Nanobody substitutions against RNA 2',3'-cyclic phosphodiesterase

The target is RNA 2',3'-cyclic phosphodiesterase from Pseudomonadota, and the binder is a nanobody; residues are numbered sequentially along each chain as shown.

Target sequence: MDRLFVALPLPETVADACVRLSTGLQGASWMRPGNHHLTLRFIGEVDGATARNVADALADVNAAPFTLALRDIGVFGERRKARVLWAGVTDSPPLLALQARIERVLVQLGLEPERRKYAPHVTLARLKAPAPARLVRYLEDHAGFMTTAWTVDCFQLYSSFLAHEGAIHRVEAEYPLDLRVR

Starting nanobody sequence: QVKLEESGGGSVQTGGSLRLTCAASGRTSRIKQMGWFRQAPGKEREFVSGIDYRGGVTGYADSVKGRFTISRDNAKNTVDLQMNSLKPEDTAIYYCAASRALVNMEGGPFTFYWGQGTQVTVSS

Predicted structure:
Amino acid sequence: MDRLFVALPLPETVADACVRLSTGLQGASWMRPGNHHLTLRFIGEVDGATARNVADALADVNAAPFTLALRDIGVFGERRKARVLWAGVTDSPPLLALQARIERVLVQLGLEPERRKYAPHVTLARLKAPAPARLVRYLEDHAGFMTTAWTVDCFQLYSSFLAHEGAIHRVEAEYPLDLRVR
Amino acid sequence: QVKLEESGGGSVQTGGSLRLTCAASGRTSRIKQMGWFRQAPGKEREFVSGIDYRGGVTGYADSVKGRFTISRDNAKNTVDLQMNSLKPEDTAIYYCAASRALVNMEGGPFTFYWGQGTQVTVSS
């Protein structure tokens, strides 16, 4: 069984910015340096035949390269039970279009449709009952967070397995985005 | 969609050289990586070398490093394998392979386009 997801890698400068945010909040389990990524579609555990079919089908996704930057800090969950601290992305219709195409290809292959609305973000930490005042202060201290922009010129298929020190991600395939437009 | 045709196989003596060529035709614009595999009698097919669409070498099997060189001609849609210092252990059917993604050709859950193969025989 392979545990799969589709994501955008971050350039080193952007990943370093995420690492620099990874301090100053008690109760945060920070994402491991090197693991920061922008998820396009979680797939989960699949058998080897399905993994091959997923990898092949993703090659049918066509898109032009586009620009992104990370922007803003936020949380998922309610204020009393914030669970995920994240960095957001600048508004990007091309990103949403790419995600939609990946979703369509995988649903046509037979995977269950994702029911949640796609919310682009980079996970910074899982949160264990942070004090509300400290969380608010952390968000205020990093208000205005912004990275330099970069060109998204590929997406990647990852496999994941859980180790003692957290998840380990491996790139199984990379799909370049070409300048050719449909 | 994509057809791969190998050429350049044959017989040589130990220490000799051969150059294999794989020509791709059809919808070649979707090919992101090409490479070579080989299968000796009674053995499983094994990875030899790979190269991406930009001309970057993606790998060599340890058994051929320093002796084999993979290269790409974008104008002709061909990939060549220059095989020098050949040994009897290099005797095999050599297959061209192509992928629509950049993958680890030594493993992973991937389907390739395949050529029909070309025989390389290295005698003592």

Every structure and every binding outcome described here was computed, and none was measured in the laboratory.

1. The first mutant carried Gly108Ala, in the third binding loop (CDR3) of the nanobody. Gly108 sat at the edge of the interface, only grazing the target's Glu172. The substitution was predicted to weaken binding by a large margin, so the starting design was kept. Ala108 itself made no lasting contact. Around it, the binder's Phe110 came to rest on the target's Ala51 and Arg52, and Tyr113 gained a hydrogen bond to Asp56 while Thr111 lost its own. Those contacts do not explain so large a loss. One possibility is that the loop needs the backbone freedom that glycine has and alanine lacks.

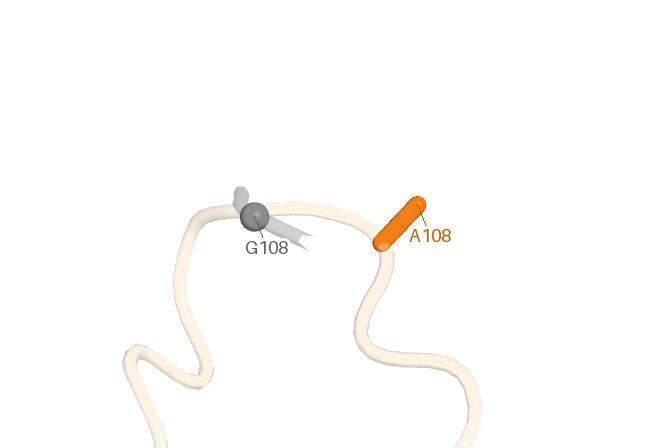
Close-up of Gly108Ala, with the old side chain in gray and the new one in orange; no target residue, which would be blue, is close enough to be drawn. In every panel, a dashed line is a polar contact in that particular model; the discussion ignores those that don't recur across predictions.

2. The next mutant, again built on the starting design, was Ser29Lys/Thr111Ile. Ser29, in CDR1, lay loosely near the target's Arg180, while Thr111, in CDR3, hydrogen-bonded to Asp56. By the model, this mutant was about as likely to bind as its parent, and the starting design stayed in place. Lys29 hovered near Val181 without settling there, and Ile111, which has no polar group in its side chain, lost the bond to Asp56. That bond may therefore matter little, although a gain at position 29 could have hidden its cost.

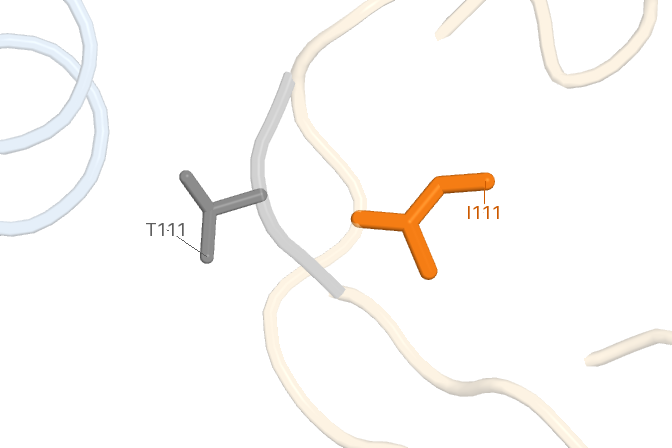
Close-up of Thr111Ile, with no target residue near enough to be drawn.

3. Arg100Val/Leu102Phe changed two CDR3 residues of the starting design. Arg100 was heavily engaged with a target helix: its side chain hydrogen-bonded to the backbone of Asp56, lay against Ala59 and formed a salt bridge with Asp60. Leu102 paired backbone to backbone with Glu174 on a target strand, and its side chain covered Glu174 and Pro176. The double substitution was computed to be highly unfavorable and was not carried forward. The model did not settle on a reliable placement for this mutant, so its new contacts cannot be read. Valine has no charge to offer Asp60, which probably contributed, but the two substitutions were not separated.

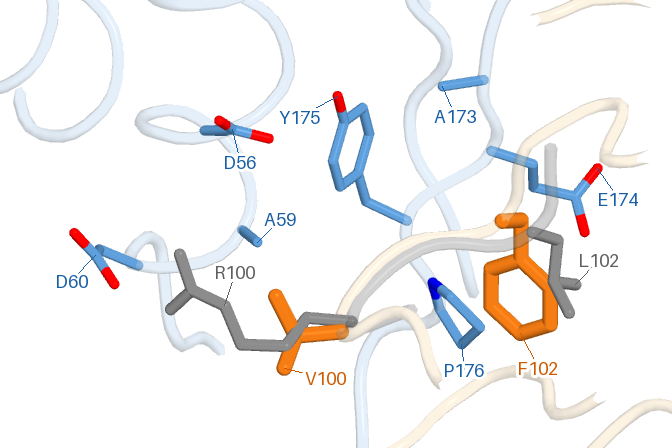
Close-up of Arg100Val and Leu102Phe, with the target's Asp56, Ala59, Asp60, Ala173, Glu174, Tyr175 and Pro176.

4. Pro109Glu/Thr111Leu was also made in the starting design. Pro109 rested on the target's Ala51 and Arg52, and Thr111 held its hydrogen bond to Asp56. This mutant was much less likely to bind, by the model, and the starting design remained the best so far. Its placement was again too uncertain for the new contacts to be described. Glutamate gives up the compact, nonpolar surface of proline, which may have hurt, but the contacts cannot settle the matter or divide the blame between the two positions.

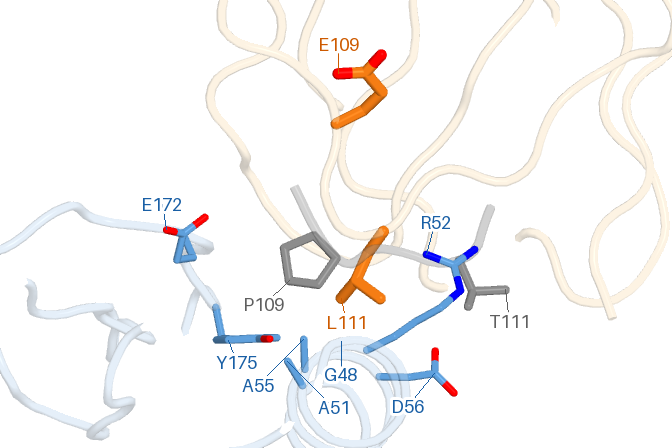
Close-up of Pro109Glu and Thr111Leu, with the target's Gly48, Ala51, Arg52, Ala55, Asp56, Glu172 and Tyr175.

5. Ser29Asp/Lys32Leu altered CDR1 of the starting design. Ser29 still only skimmed Arg180, whereas Lys32 lay along Pro176 and formed a salt bridge with Asp178. The pair was predicted to strengthen binding greatly, and this mutant became the best design so far. Leu32 gave up the salt bridge but covered both Pro176 and Leu179, a nonpolar surface that suits leucine. Asp29 came loosely near Arg182. The whole binder also shifted: Arg27 formed a salt bridge with Asp60, Phe110 reached Ala51, and Tyr113 replaced Thr111 as a hydrogen-bonding partner of Asp56. The gain belongs to the pair, since neither substitution was tried alone.

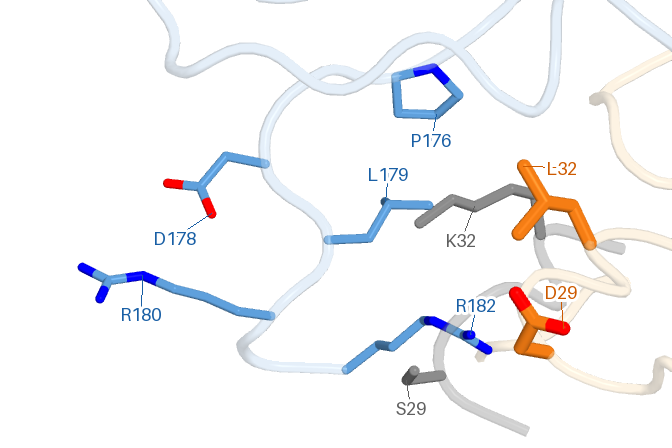
Close-up of Ser29Asp and Lys32Leu, with the target's Pro176, Asp178, Leu179, Arg180 and Arg182.

6. Arg30Lys/Thr58Leu was added to that new best design. Arg30, in CDR1, used its side chain to hydrogen-bond to the backbone of Ala59 and to Asn62. Thr58, in CDR2, had no lasting contact with the target. The combination was computed to be favorable, a plain improvement, and it was carried forward. Lys30 kept both of the arginine's hydrogen bonds and added one to the backbone of Val61, while Leu58 remained out of contact. The extra bond may account for some of the gain, but the share owed to Leu58 is unknown.

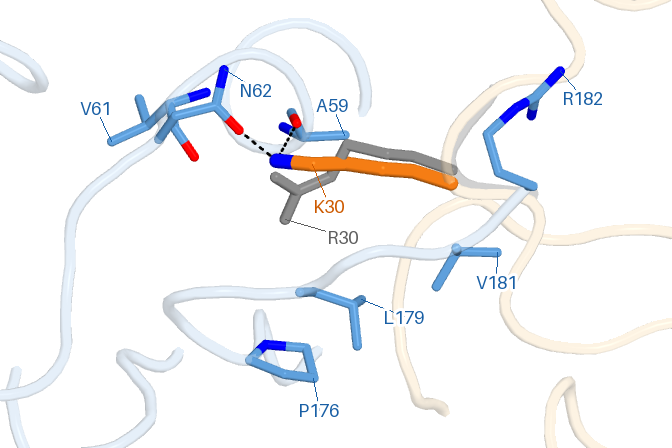
Close-up of Arg30Lys, with the target's Ala59, Val61, Asn62, Pro176, Leu179, Val181 and Arg182.

7. Phe112Leu was a single substitution in CDR3 of the best design so far. Phe112 touched the target through its own backbone, which hydrogen-bonded to Arg52. The mutant was plainly more likely to bind, by the model, and it became the new best design. Leu112 nevertheless kept no lasting contact with the target, so the contacts do not explain the improvement. The smaller side chain may simply suit the loop better.

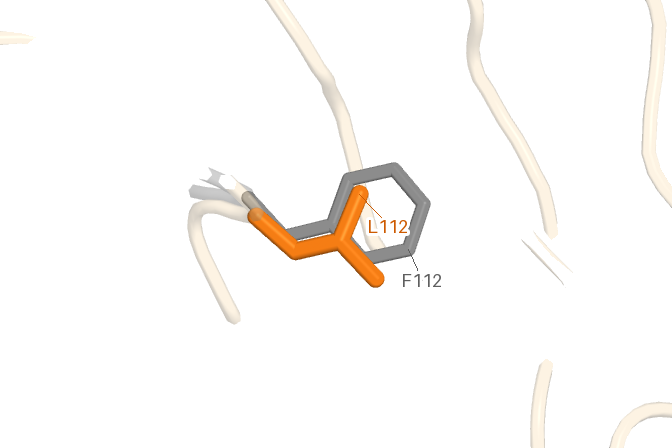
Close-up of Phe112Leu, with no target residue near enough to be drawn.

8. Tyr53Lys/Leu102Gln was tested next on the best design so far. Since the earlier shift in pose, Tyr53, in CDR2, had rested on Leu179. Leu102 retained its backbone pairing with Glu174 and lay over Pro176. Together the substitutions were predicted to weaken binding, and they were dropped. Lys53 lost the contact with Leu179, and Lys30 lost its bond to the backbone of Val61. Gln102 kept both the pairing and the position over Pro176, but its polar side chain is probably a poorer match than leucine for that nonpolar surface. The mutant does not show which substitution did more harm.

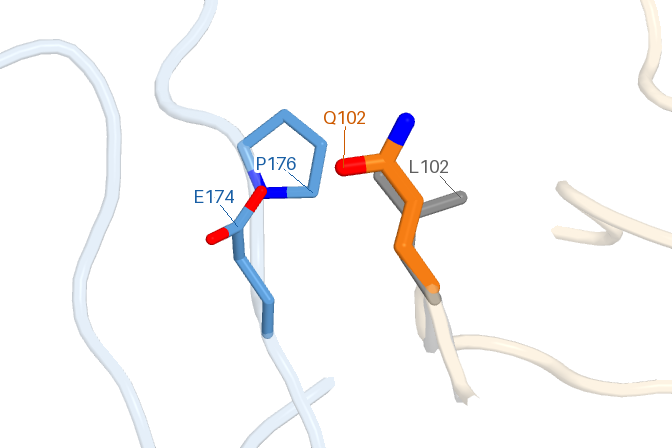
Close-up of Leu102Gln, with the target's Glu174 and Pro176.

9. Arg100Asn/Tyr113Val returned to the target helix. In the best design so far, Arg100 formed salt bridges with both Asp56 and Asp60, hydrogen-bonded to the backbone of Asp56 and lay against Ala59. Tyr113 also hydrogen-bonded to Asp56. The mutant was computed to be strongly unfavorable, and the best design was unchanged. Asn100 kept a hydrogen bond to Asp56 and its contact with Ala59, but an uncharged side chain cannot form the salt bridges. Val113 made no lasting contact. Lys30 lost its bonds to Val61 and Asn62, and Tyr53 came away from Leu179. Losing the positive charge at position 100 is a likely contributor, though not an isolated one.

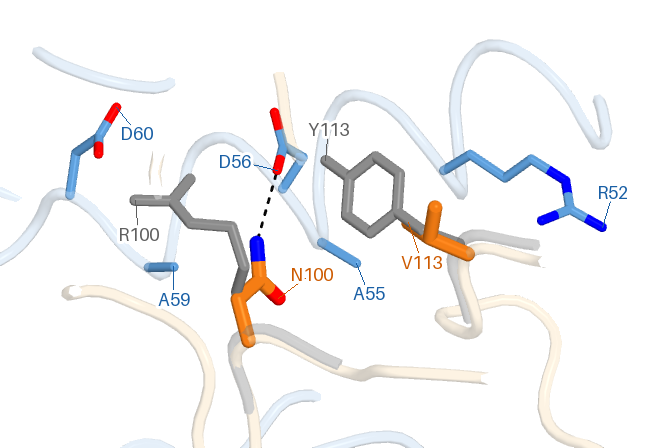
Close-up of Arg100Asn and Tyr113Val, with the target's Arg52, Ala55, Asp56, Ala59 and Asp60.

10. Arg27Asn/Arg100Phe replaced two arginines of the best design so far. Arg27, in CDR1, formed a salt bridge with Asp60, and Arg100 had the same set of contacts as before. Binding was predicted to weaken greatly, so neither substitution was kept. Asn27 lost its contact, and Phe100 merely brushed Asp56 and Ala59. Lys30 turned to form a salt bridge with Asp60 but gave up its hydrogen bonds to Ala59, Val61 and Asn62. Two positive charges had been removed beside two target aspartates, which plausibly explains much of the loss.

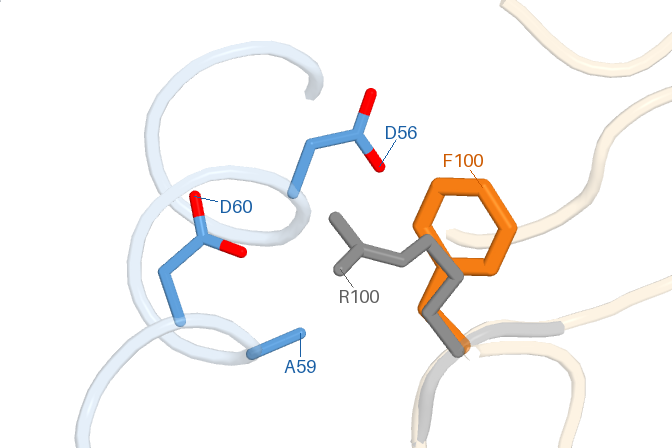
Close-up of Arg100Phe, with the target's Asp56, Ala59 and Asp60.

11. Tyr53Asp tested the CDR2 position alone in the best design so far. Tyr53 rested on Leu179 and had no other lasting contact. By the model, the mutant was neither more nor less likely to bind, and the best design stayed as it was. Asp53 did not touch Leu179 or anything else for long. The tyrosine's contact therefore seems to add little to predicted binding.

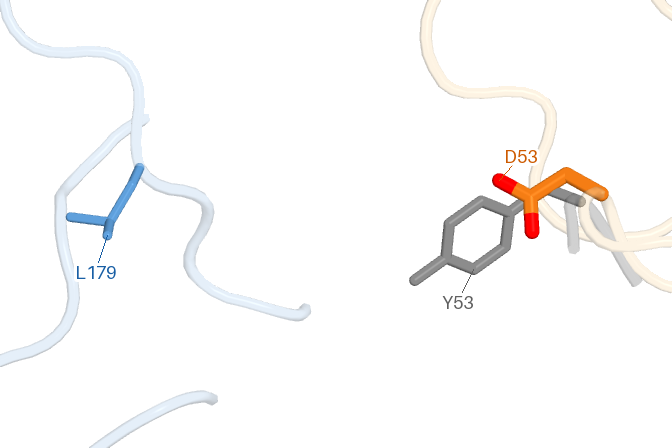
Close-up of Tyr53Asp, with the target's Leu179.

12. Ala101Asn/Leu112Phe combined a new CDR3 substitution with a return to the original phenylalanine at position 112. Ala101 sat against the target's Tyr175, and Leu112 had no lasting contact. The mutant was computed to be much less favorable than the best design so far, which was retained. Asn101 actually gained contacts: hydrogen bonds to the backbone of Ala55 and to Tyr175, with Ala173 and Tyr175 close against it. Phe112 made none. The contacts thus fail to explain the loss, although the larger, more polar asparagine may fit poorly where alanine had been.

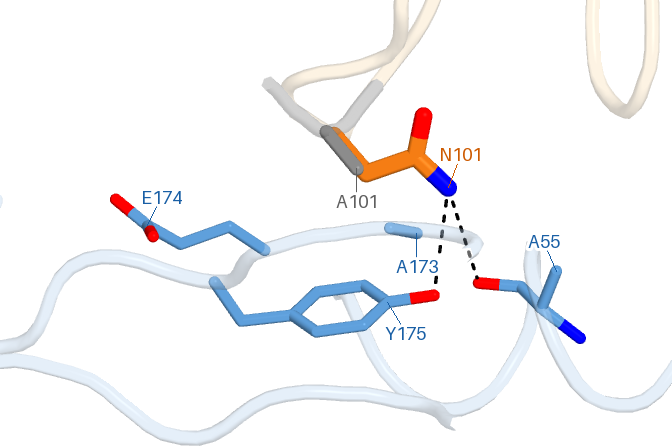
Close-up of Ala101Asn, with the target's Ala55, Ala173, Glu174 and Tyr175.

13. Phe110Glu/Leu112Phe was made in the same best design. Phe110, in CDR3, spread over the target's Ala51, Arg52 and Glu172, while Leu112 was out of contact. The pair was plainly less likely to bind, by the model, and was set aside. Glu110 came only loosely near Arg52, and Phe112 again touched nothing for long. Glutamate lacks the broad nonpolar surface of phenylalanine and brings a negative charge toward Glu172, a probable disadvantage. The return to Phe112 may also have contributed.

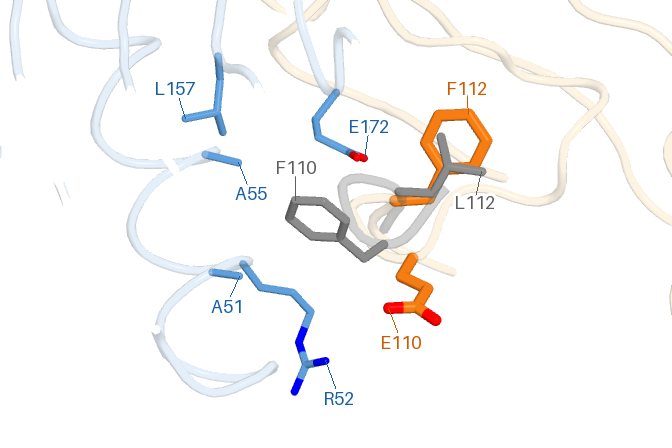
Close-up of Phe110Glu and Leu112Phe, with the target's Ala51, Arg52, Ala55, Leu157 and Glu172.

14. Tyr53Leu/Arg100Asn paired a CDR2 substitution with asparagine at position 100. In the best design so far, Tyr53 lay on Leu179, and Arg100 held its salt bridges to Asp56 and Asp60. This combination was predicted to weaken binding severely, and the best design remained in place. Leu53 found no lasting contact. Asn100 only skimmed Asp56, Ala59 and Tyr175, and Lys30 lost its bonds to the backbone of Ala59 and Val61. Because Tyr53Asp alone had cost nothing, the lost arginine charge is the likelier cause, though Leu53 was not tested separately.

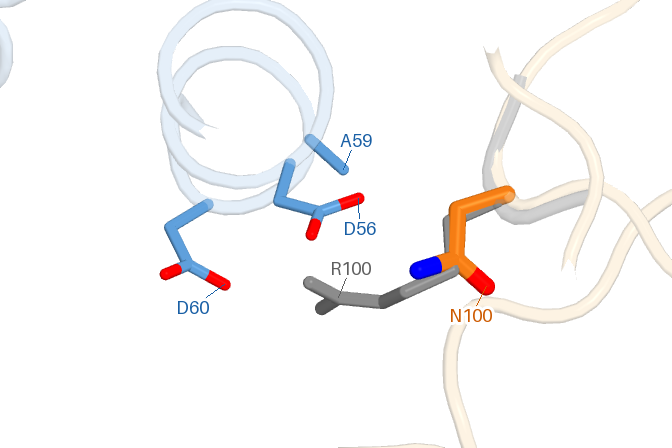
Close-up of Arg100Asn, with the target's Asp56, Ala59 and Asp60.

15. Phe110Glu/Thr111Ile placed glutamate at position 110 with a different partner. Phe110 covered Ala51, Arg52 and Glu172, and Thr111 now rested on Ala55. The mutant was computed to be unfavorable, a plain loss, and was not carried forward. Glu110 hydrogen-bonded to Arg52 through its own backbone, but the side chain no longer covered the target surface. Ile111 stayed against Ala55, much as threonine had. The loss of the aromatic surface at position 110 is the more likely reason.

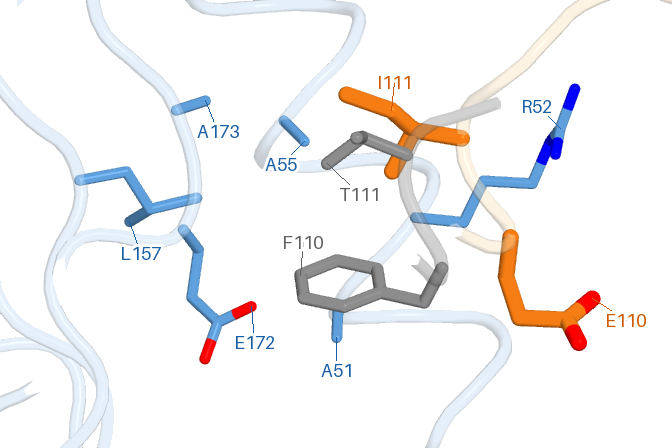
Close-up of Phe110Glu and Thr111Ile, with the target's Ala51, Arg52, Ala55, Leu157, Glu172 and Ala173.

16. Ile31Leu exchanged one nonpolar CDR1 residue for another of the same size in the best design so far. Ile31 had no lasting contact with the target. Predicted binding was essentially unchanged, and the substitution was not adopted. Leu31 made no lasting contact either, in keeping with so mild a change away from the target surface.

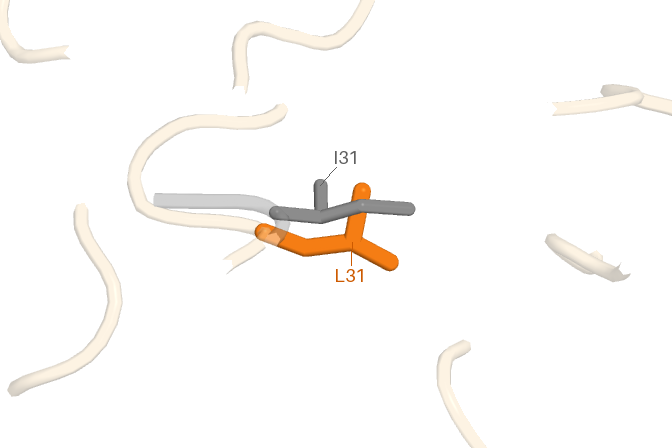
Close-up of Ile31Leu, with no target residue near enough to be drawn.

The overall best was the mutant from the seventh trial, which carried Ser29Asp, Arg30Lys, Lys32Leu, Thr58Leu and Phe112Leu. It was predicted to bind far better than the starting design.

Final nanobody sequence: QVKLEESGGGSVQTGGSLRLTCAASGRTDKILQMGWFRQAPGKEREFVSGIDYRGGVLGYADSVKGRFTISRDNAKNTVDLQMNSLKPEDTAIYYCAASRALVNMEGGPFTLYWGQGTQVTVSS

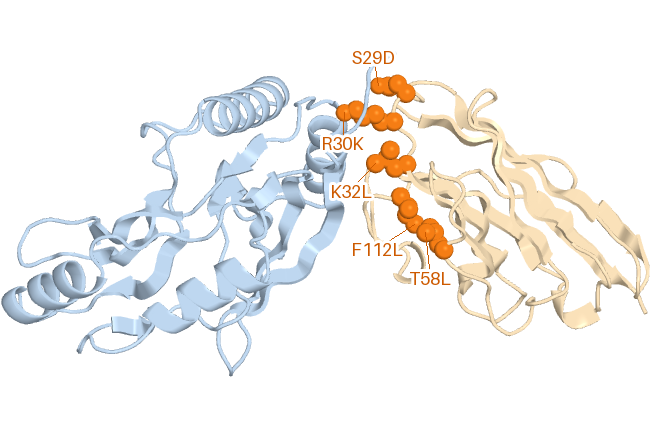
The whole final complex, with the target in pale blue, the binder in pale orange and the side chains that differ from the start as orange spheres.

For this target, the predictions favor a positive charge facing the helix that carries Asp56 and Asp60. Arg100 is the clearest case: valine, asparagine and phenylalanine there all accompanied large losses, although always alongside a second substitution. Arg27 and Lys30 appear to support it, one through a salt bridge to Asp60 and the other through hydrogen bonds to Ala59, Val61 and Asn62.

Nonpolar side chains suit two other areas. Leu32 fits Pro176 and Leu179, and an aromatic residue at 110 covers Ala51, Arg52 and Glu172; glutamate at 110 accompanied a loss with both partners. Leu102 is best left alone, since phenylalanine and glutamine each appeared in weakened pairs. The predictions also favor keeping Gly108 and, less certainly, Pro109 and the small Ala101. At position 112, leucine was preferred to phenylalanine for reasons the contacts do not show.

Positions 31 and 53 look more tolerant, as Ile31Leu and Tyr53Asp changed little on their own. The main things to avoid are removing the positive charge at 100, placing an acid at 110, and judging a substitution by its number of contacts: Gly108Ala and the Ala101Asn pair both gained some and were still predicted to bind much less well.